# Mutating an antibody Fv against a helix-turn-helix protein

The target is a DNA-binding helix-turn-helix protein from Erysipelotrichales.

Target sequence, possibly a single domain of the protein: MESNKSTRIRPIPYDKEDKELLKEMGKKINRLRVEKNLTQNELANMAGVHKNFICIIENGVQNPSLLSLYHIIRVLDTSLYEFFGGIYGK

Starting Fv, with VH and VL each numbered sequentially: VH: QVHLVQSGAEVKKPGASVKVSCKASGYTSTNTMMHWVRQAPGQRLEWMGWIFLRYSVTRYSQKFQDRVTITRDTSASTAYMELSSLRSEDTAVYYCALNGLRFGSGDGQIWGQGTMVTVSS VL: DIVMTQSPDSLAVSLGERATINCKSSQNLLNKNIRKNRLAWYQQKPGQPPKLLFYWGSNRASGVPDRFSGSGSGTDFTLTISSLQAEDVAVYYCHQAYSRQMTFGGGTKVEIK

Here is the predicted structure of the unmutated complex.
Amino acid sequence: MESNKSTRIRPIPYDKEDKELLKEMGKKINRLRVEKNLTQNELANMAGVHKNFICIIENGVQNPSLLSLYHIIRVLDTSLYEFFGGIYGK
Amino acid sequence: QVHLVQSGAEVKKPGASVKVSCKASGYTSTNTMMHWVRQAPGQRLEWMGWIFLRYSVTRYSQKFQDRVTITRDTSASTAYMELSSLRSEDTAVYYCALNGLRFGSGDGQIWGQGTMVTVSS
Amino acid sequence: DIVMTQSPDSLAVSLGERATINCKSSQNLLNKNIRKNRLAWYQQKPGQPPKLLFYWGSNRASGVPDRFSGSGSGTDFTLTISSLQAEDVAVYYCHQAYSRQMTFGGGTKVEIK
Repeated sequence: MESNKSTRIRPIPYDKEDKELLKEMGKKINRLRVEKNLTQNELANMAGVHKNFICIIENGVQNPSLLSLYHIIRVLDTSLYEFFGGIYGK
Repeated sequence: QVHLVQSGAEVKKPGASVKVSCKASGYTSTNTMMHWVRQAPGQRLEWMGWIFLRYSVTRYSQKFQDRVTITRDTSASTAYMELSSLRSEDTAVYYCALNGLRFGSGDGQIWGQGTMVTVSS
Repeated sequence: DIVMTQSPDSLAVSLGERATINCKSSQNLLNKNIRKNRLAWYQQKPGQPPKLLFYWGSNRASGVPDRFSGSGSGTDFTLTISSLQAEDVAVYYCHQAYSRQMTFGGGTKVEIK
């Protein structure tokens, strides 16, 4: 008897660790933005991204592209190294 | 080290405009905000607005929004504050400042030397 | 706009004595998301631009002497100079950045008695 291959294809876009990462990234972006006293719209314009993109990212709903994240965090006066160091290094 | 050097003192008549420049010398990132703050003689400081140097994103004080325009040159090394329809109560020292809000870098706040604008009839 | 009220308007203090400056805001300055009061203190000496002393109420800016302290929360804030020195003669301003329309207090002039 030939072994059955799985016929289930499950698009699981984000597992638990993925969702936690997106939430922590969003919290950190929110915190940094509020520290600089910027509206979400102001940050979006300063980073060259769409109006509602900051809101979506801060709520941990969407996985941003690397360049979109980079453009946002450089407005917030941080680097990719510094930004992620706090998330992973505790 | 970054220094902010402002244009010289000006004497203006009521109804005129004034344009104060603020030039950053030394290294500075264009991913920063420059604030404009004024102080009439013996009076409190008044925030006028800021500009984000990279993309010219601005926020203005509601008190000044009808008369103030904050701009920068194409290199973003120089910012300008223009105040129109001048009145005698606009007599003040006008300051530019980088990092007017505390950012978490080691650079701290940097202020220009101030520009005295006198409005007299 | 958020009104910032300082008291006293002027203060004469003997060298080495304590100077206390109060600032009251018309609205609560505590940002609950970051758990920080959006209140700063500035020192301004004659003919000079302002110098930042404290941000977020009590966080010391670089180079500010230990005799200065910032305290308070919400609507009531205090700047204290524990032992006044001659170089501390200045006008002191509180500043709120809680609203997008930033405002300053009226200032407190500190002099040697």

The structures and binding outcomes given here are all predictions, with no affinity measurements behind them.

## 1. VL N33E

The mutation VL N33E leaves predicted binding about the same. The asparagine, in CDR-L1, has no stable contact with the target, and the longer glutamate only grazes target V34. The added charge finds no partner, which may be why it makes little difference. The starting design remains the current lead.

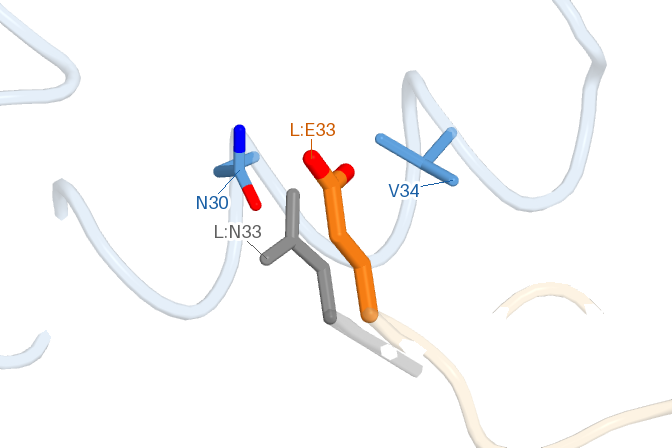
VL N33E beside target N30 and V34, with the old side chain in gray, the new one in orange and target residues in blue. In every panel, a dashed line is a polar contact in that particular model; the discussion ignores those that don't recur across predictions.

## 2. VL N31H

With VL N31H, computed binding goes up. This CDR-L1 asparagine only brushes V34, on a target helix, whereas histidine packs against it. The flat ring probably covers the nonpolar valine better than a small amide can. Although VH F52 loses its packing with target V75, the variant becomes the current lead.

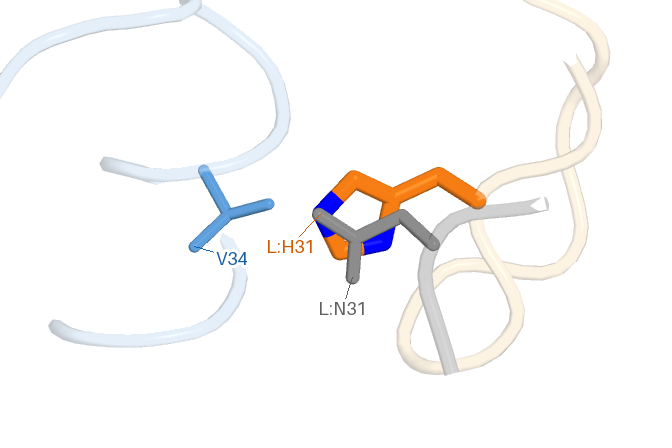
VL N31H next to target V34.

## 3. VH F103V

VH F103V is about level with the current lead by the score. The CDR-H3 phenylalanine lies against target K36, while the smaller valine makes no lasting contact. Elsewhere, VL W56 gains packing with target E35. Either this compensates or the ring contributes little in the first place. The mutation is not kept.

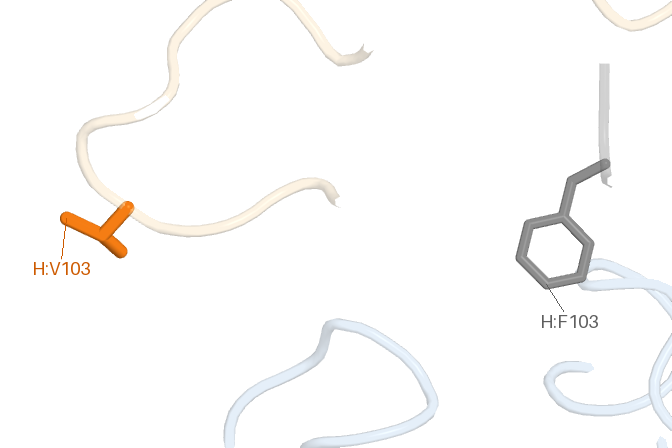
VH F103V, with the old binder laid onto the new pose and no target residue near enough to draw.

## 4. VH F52G

Predicted binding is weaker with VH F52G. The phenylalanine, in CDR-H2, packs against the helical target residue M46, which glycine hardly reaches. New packing of VH Y55 with target G48 and VL W56 with target E35 does not make up the difference. The hydrophobic methionine appears to benefit from a side chain covering it here, and the current lead stands.

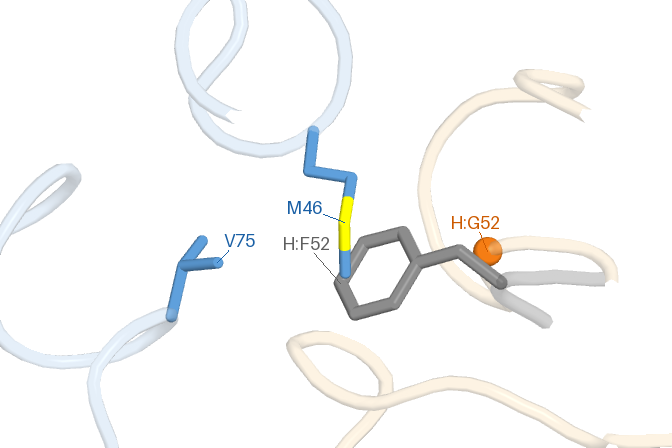
VH F52G with target M46 and V75.

## 5. VH R54K, VH R102A and VL R100M

Together, VH R54K, VH R102A and VL R100M leave computed binding essentially unchanged. Lysine at VH 54 keeps a positive charge near target R74, while alanine at VH 102 removes one from the vicinity of target K36. In CDR-L3, methionine preserves the arginine's packing with target T39 and extends it to N37. VH N31 also gains a hydrogen bond to the backbone of target R74. The contacts do not explain why these seemingly helpful changes bring no gain, and none is carried forward.

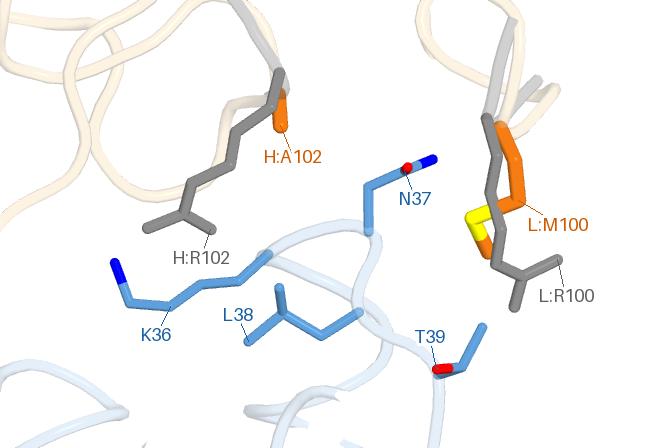
VL R100M and VH R102A with target K36, N37, L38 and T39.

## 6. VH F52H

VH F52H is far superior by the score. Histidine packs against target M46 as phenylalanine does, so the contact changes lie elsewhere. Hydrogen bonds form from VH N31 to the backbone of target R74 and from VL N33 to target N30, and VH Y55 settles against target V75. In exchange, VH M33 no longer packs with target M46, nor VL R38 with target E35, and the VL S99 backbone loses its hydrogen bond to target N37.

A smaller, more polar ring may let neighboring loops seat differently while still covering the methionine, though the contacts alone do not account for so large a gain. This variant becomes the current lead.

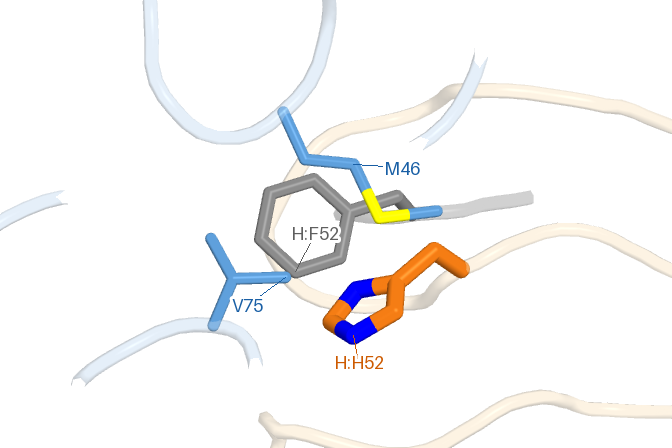
VH F52H with target M46 and V75.

## 7. VH N31D, VH Y55F and VH F103L

Computed binding goes down sharply with VH N31D, Y55F and F103L, and the variant cannot be placed reliably on the target. In the current lead, VH N31 in CDR-H1 hydrogen-bonds to target D77 and the R74 backbone, VH Y55 packs against target M46 and V75, and VH F103 skims target E35. Aspartate lacks the amide donor and could repel target D77, while phenylalanine lacks the tyrosine hydroxyl. The step does not separate these effects, and all three mutations are dropped.

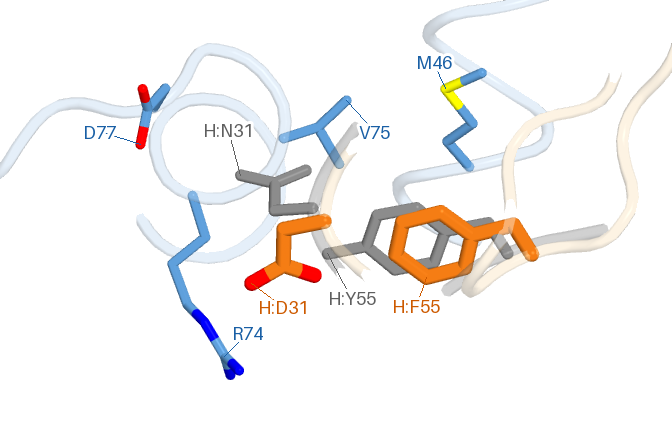
VH Y55F and VH N31D with target M46, R74, V75 and D77.

## 8. VH N31Y, VH Y55I and VL Y98R

The combination of VH N31Y, VH Y55I and VL Y98R is far inferior by the score. Its pose is too uncertain for new contacts to be assigned. A bulky tyrosine may not reproduce the hydrogen bonds of VH N31 to target R74 and D77, and branched isoleucine may fit target M46 and V75 less well than VH Y55 does. VL Y98 has only a marginal contact with target N37 to lose, but its replacement could also matter. The current lead is retained.

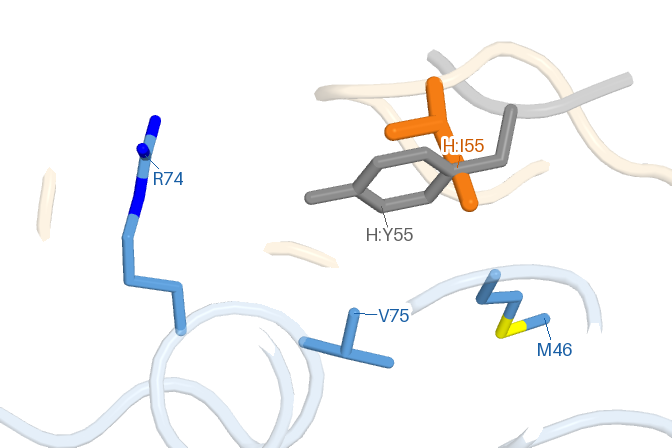
VH Y55I with target M46, R74 and V75.

## 9. VH V57W, VH R59N and VL Y98T

With VH V57W, VH R59N and VL Y98T, predicted binding is much weaker, and again no dependable pose emerges. In CDR-H2 of the current lead, VH V57 fits against target E42, N45 and M46, while VH R59 forms a salt bridge with target E42 and a hydrogen bond to the N37 backbone. Tryptophan may crowd the valine's site, and short, neutral asparagine cannot form the salt bridge. The effect of replacing VL Y98, at the edge of target N37, is unresolved. The set is discarded.

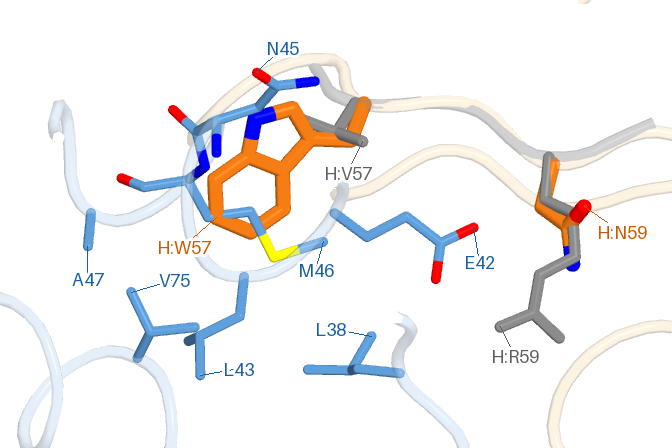
VH V57W and VH R59N, with the variant laid onto the earlier design's pose, among target L38, E42, L43, N45, M46, A47 and V75.

## 10. VH R59Y, VH G104S and VL A97P

VH R59Y, VH G104S and VL A97P send computed binding far down. Tyrosine only grazes target E42, giving up the arginine's salt bridge and its bond to the target N37 backbone. Serine loses the glycine's faint contact with target E35, while proline keeps the backbone hydrogen bond from VL 97 to target N37. VH M33, R54 and F103 gain packing with target L38, R74 and E35, respectively, without rescuing the variant. The missing arginine is the likeliest cause, though it is not isolated here, and the current lead stays.

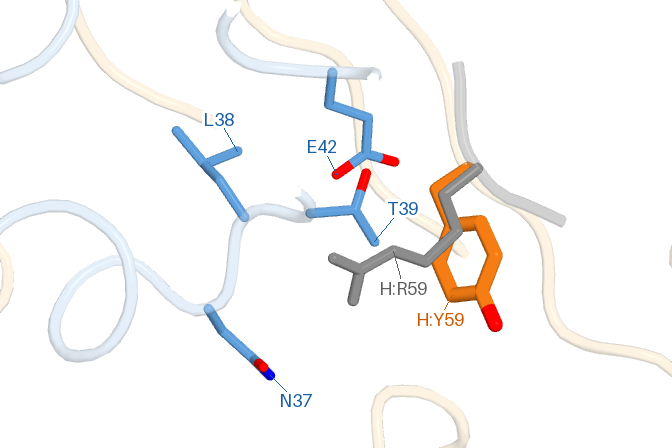
VH R59Y with target N37, L38, T39 and E42.

## 11. VH R59M

On its own, VH R59M makes predicted binding much weaker. Methionine is long and flexible but has neither charge nor side-chain donors, so the links to target E42 and the N37 backbone shrink to a slight touch on E42. VH W50 also loses its packing with target L38. VL R100 picks up a salt bridge to target E42 and hydrogen bonds to N37, yet the deficit remains, suggesting that the arginine's placement matters as well as its charge. The mutation is rejected.

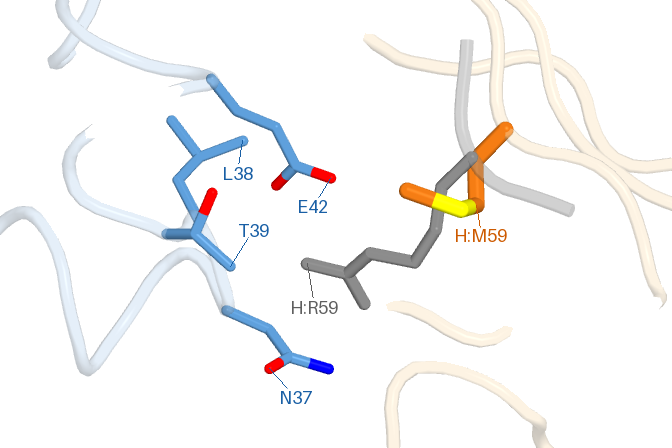
VH R59M with target N37, L38, T39 and E42.

## 12. VH R59S, VL H31T and VL R38H

A variant carrying VH R59S, VL H31T and VL R38H is far inferior by the score. Serine scarcely reaches target E42, and threonine reduces the histidine's packing with target V34 to a light touch. Histidine at VL 38 loses the arginine's hydrogen bond to the target V34 backbone and merely brushes V34 and N37. VL R100 again bridges to target E42, this time leaving T39. All three mutated sites lose interactions, so each may contribute, and none of the mutations is kept.

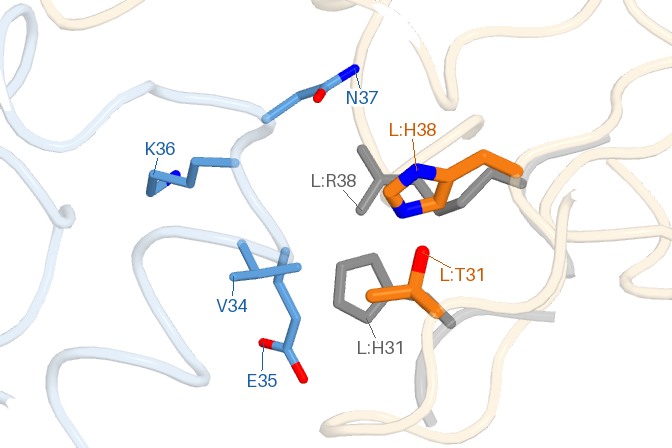
VL R38H and VL H31T with target V34, E35, K36 and N37.

## 13. VH H52G, VH Y55W and VH G104V

After VH H52G, Y55W and G104V, computed binding goes down steeply, leaving no trustworthy pose. The step alters both the histidine on target M46 and the tyrosine spanning target M46 and V75. Glycine at VH 52 is already unfavorable in step 4, and tryptophan may be too large for the tyrosine's place. Valine could also restrict CDR-H3 where VH G104 lightly meets target E35. Their shares are unknown, and the current lead is unchanged.

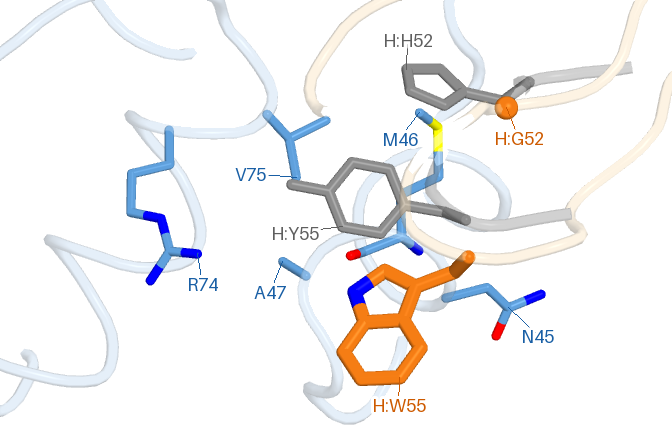
VH Y55W and VH H52G with target N45, M46, A47, R74 and V75.

## 14. VH L101K, VH F103T and VL S99G

Predicted binding is stronger with VH L101K, VH F103T and VL S99G. In CDR-H3, leucine has no persistent contact, whereas lysine just reaches target K36 and D77, and threonine gives up the phenylalanine's glancing contact with target E35. In CDR-L3, glycine turns the serine's slight contact with target N37 into a backbone hydrogen bond. Glycine's flexibility may permit that bond, and lysine may be weakly drawn to the aspartate, but no single mutation can be credited. All three enter the current lead.

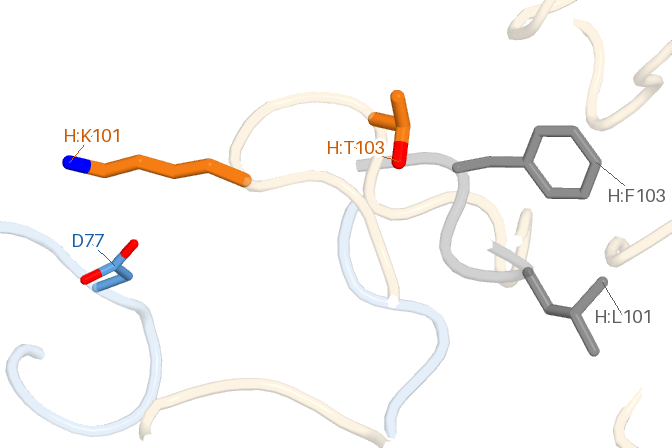
VH F103T and VH L101K with target D77, the old binder laid onto the new pose.

## 15. VH S105A

VH S105A makes no appreciable difference to computed binding. The CDR-H3 serine grazes target E35, and alanine grazes both E35 and N37, so the hydroxyl seems dispensable. VH R54 is no longer close to the like-charged target R74, with no evident benefit. The current lead keeps its serine.

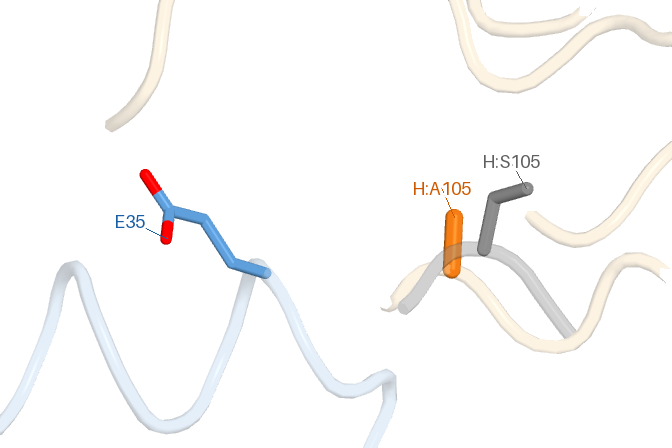
VH S105A next to target E35.

## 16. VL N33E

Applied to the current lead, VL N33E is roughly equal by the score. Unlike in step 1, the asparagine now has a hydrogen bond to target N30, which glutamate trades for faint contacts with target N30 and R31. That bond apparently adds little, perhaps because water can satisfy the same groups. The mutation is not adopted.

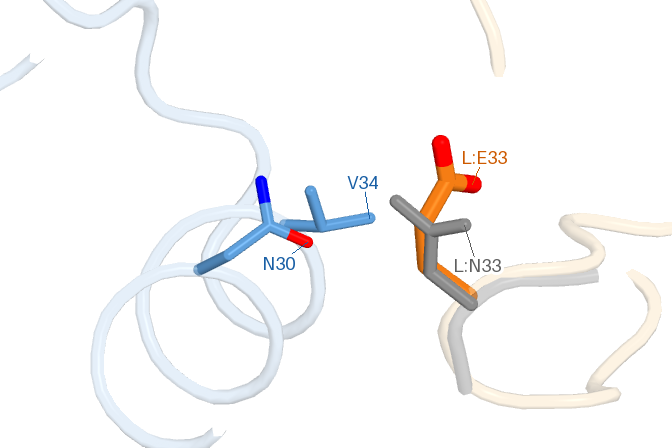
VL N33E with target N30 and V34.

## 17. VH V57I, VH R59S and VL R38G

VH V57I, VH R59S and VL R38G together give much weaker predicted binding. Isoleucine keeps the valine's packing with target M46 but not N45, and serine retains only a slight contact with target E42. Glycine removes VL R38's packing with target E35 and its hydrogen bonds to the target backbone at V34 and E35. The backbones of VL A97 and G99 also release target N37.

New packing of VH M33 with target L38 and a salt bridge from VH R102 to target E82 do not compensate. Losing both arginines plausibly loosens the hold around the target's N37 loop, and the variant is set aside.

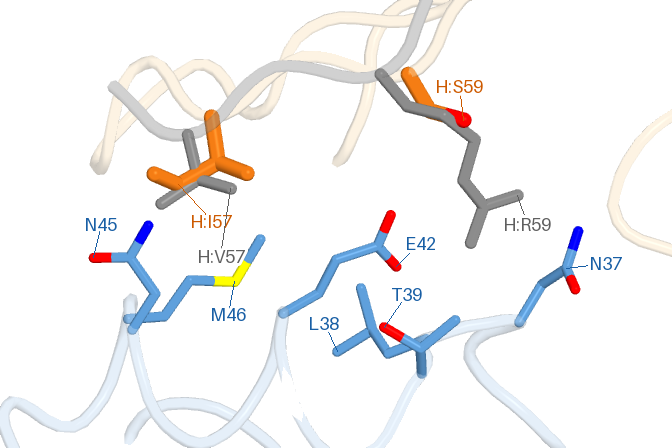
VH V57I and VH R59S with target N37, L38, T39, E42, N45 and M46.

## 18. VH R59E

Computed binding goes far down with VH R59E. A negative charge now sits beside target E42, replacing both the salt bridge and the hydrogen bond to the target N37 backbone. VH W50 and V57 lose packing with target L38 and N45, respectively, and VL G99 loses its bond to target N37, although VH M33 meets target L38 and VL R100 bonds to target N37. Repulsion probably contributes, but neutral methionine also fares badly, which points to the absent arginine as the main cause. The current lead holds.

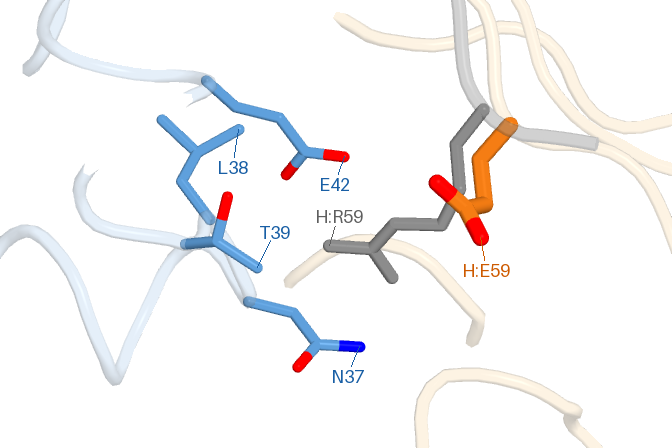
VH R59E with target N37, L38, T39 and E42.

## The resulting design and the target's preferences

The best design overall comes from step 14 and is far superior to the starting Fv by the score. It carries VH F52H, L101K and F103T with VL N31H and S99G, and its interface is predicted with confidence.

Its sequence is: VH: QVHLVQSGAEVKKPGASVKVSCKASGYTSTNTMMHWVRQAPGQRLEWMGWIHLRYSVTRYSQKFQDRVTITRDTSASTAYMELSSLRSEDTAVYYCALNGKRTGSGDGQIWGQGTMVTVSS VL: DIVMTQSPDSLAVSLGERATINCKSSQNLLHKNIRKNRLAWYQQKPGQPPKLLFYWGSNRASGVPDRFSGSGSGTDFTLTISSLQAEDVAVYYCHQAYGRQMTFGGGTKVEIK

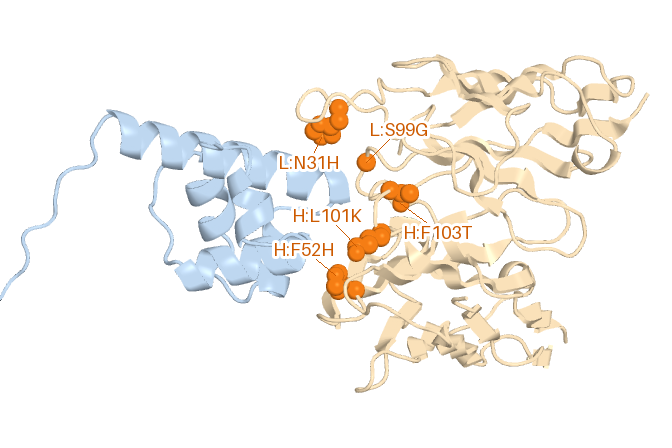
The whole final complex, with the target in pale blue, the binder in pale orange and side chains that differ from the start as orange spheres.

The predictions most consistently favor arginine at VH 59, where it joins target E42 to the backbone of the N37 loop. Around that loop, VL A97 and G99 supply backbone hydrogen bonds, while VH W50 and VL R100 pack against target L38 and T39, respectively. Over target M46 they favor a ring at VH 52, with histidine well ahead of phenylalanine, and against target V34 they favor histidine at VL 31.

Other preferences rest on combined mutations and are less certain. These are tyrosine at VH 55 across target M46 and V75, compact valine at VH 57 against target N45 and M46, asparagine at VH 31 for target R74 and D77, and arginine at VL 38 for the target backbone at V34 and E35. VH K101, VH T103 and VL G99 are favored as a set.

The predictions argue against replacing VH R59, whether with a nonpolar, polar or acidic residue, and against glycine at VH 52. More tentatively, they disfavor tryptophan at VH 55 or 57. VL 33, VH 103 and VH 105 tolerate the single mutations tried and appear to carry little of the modelled binding.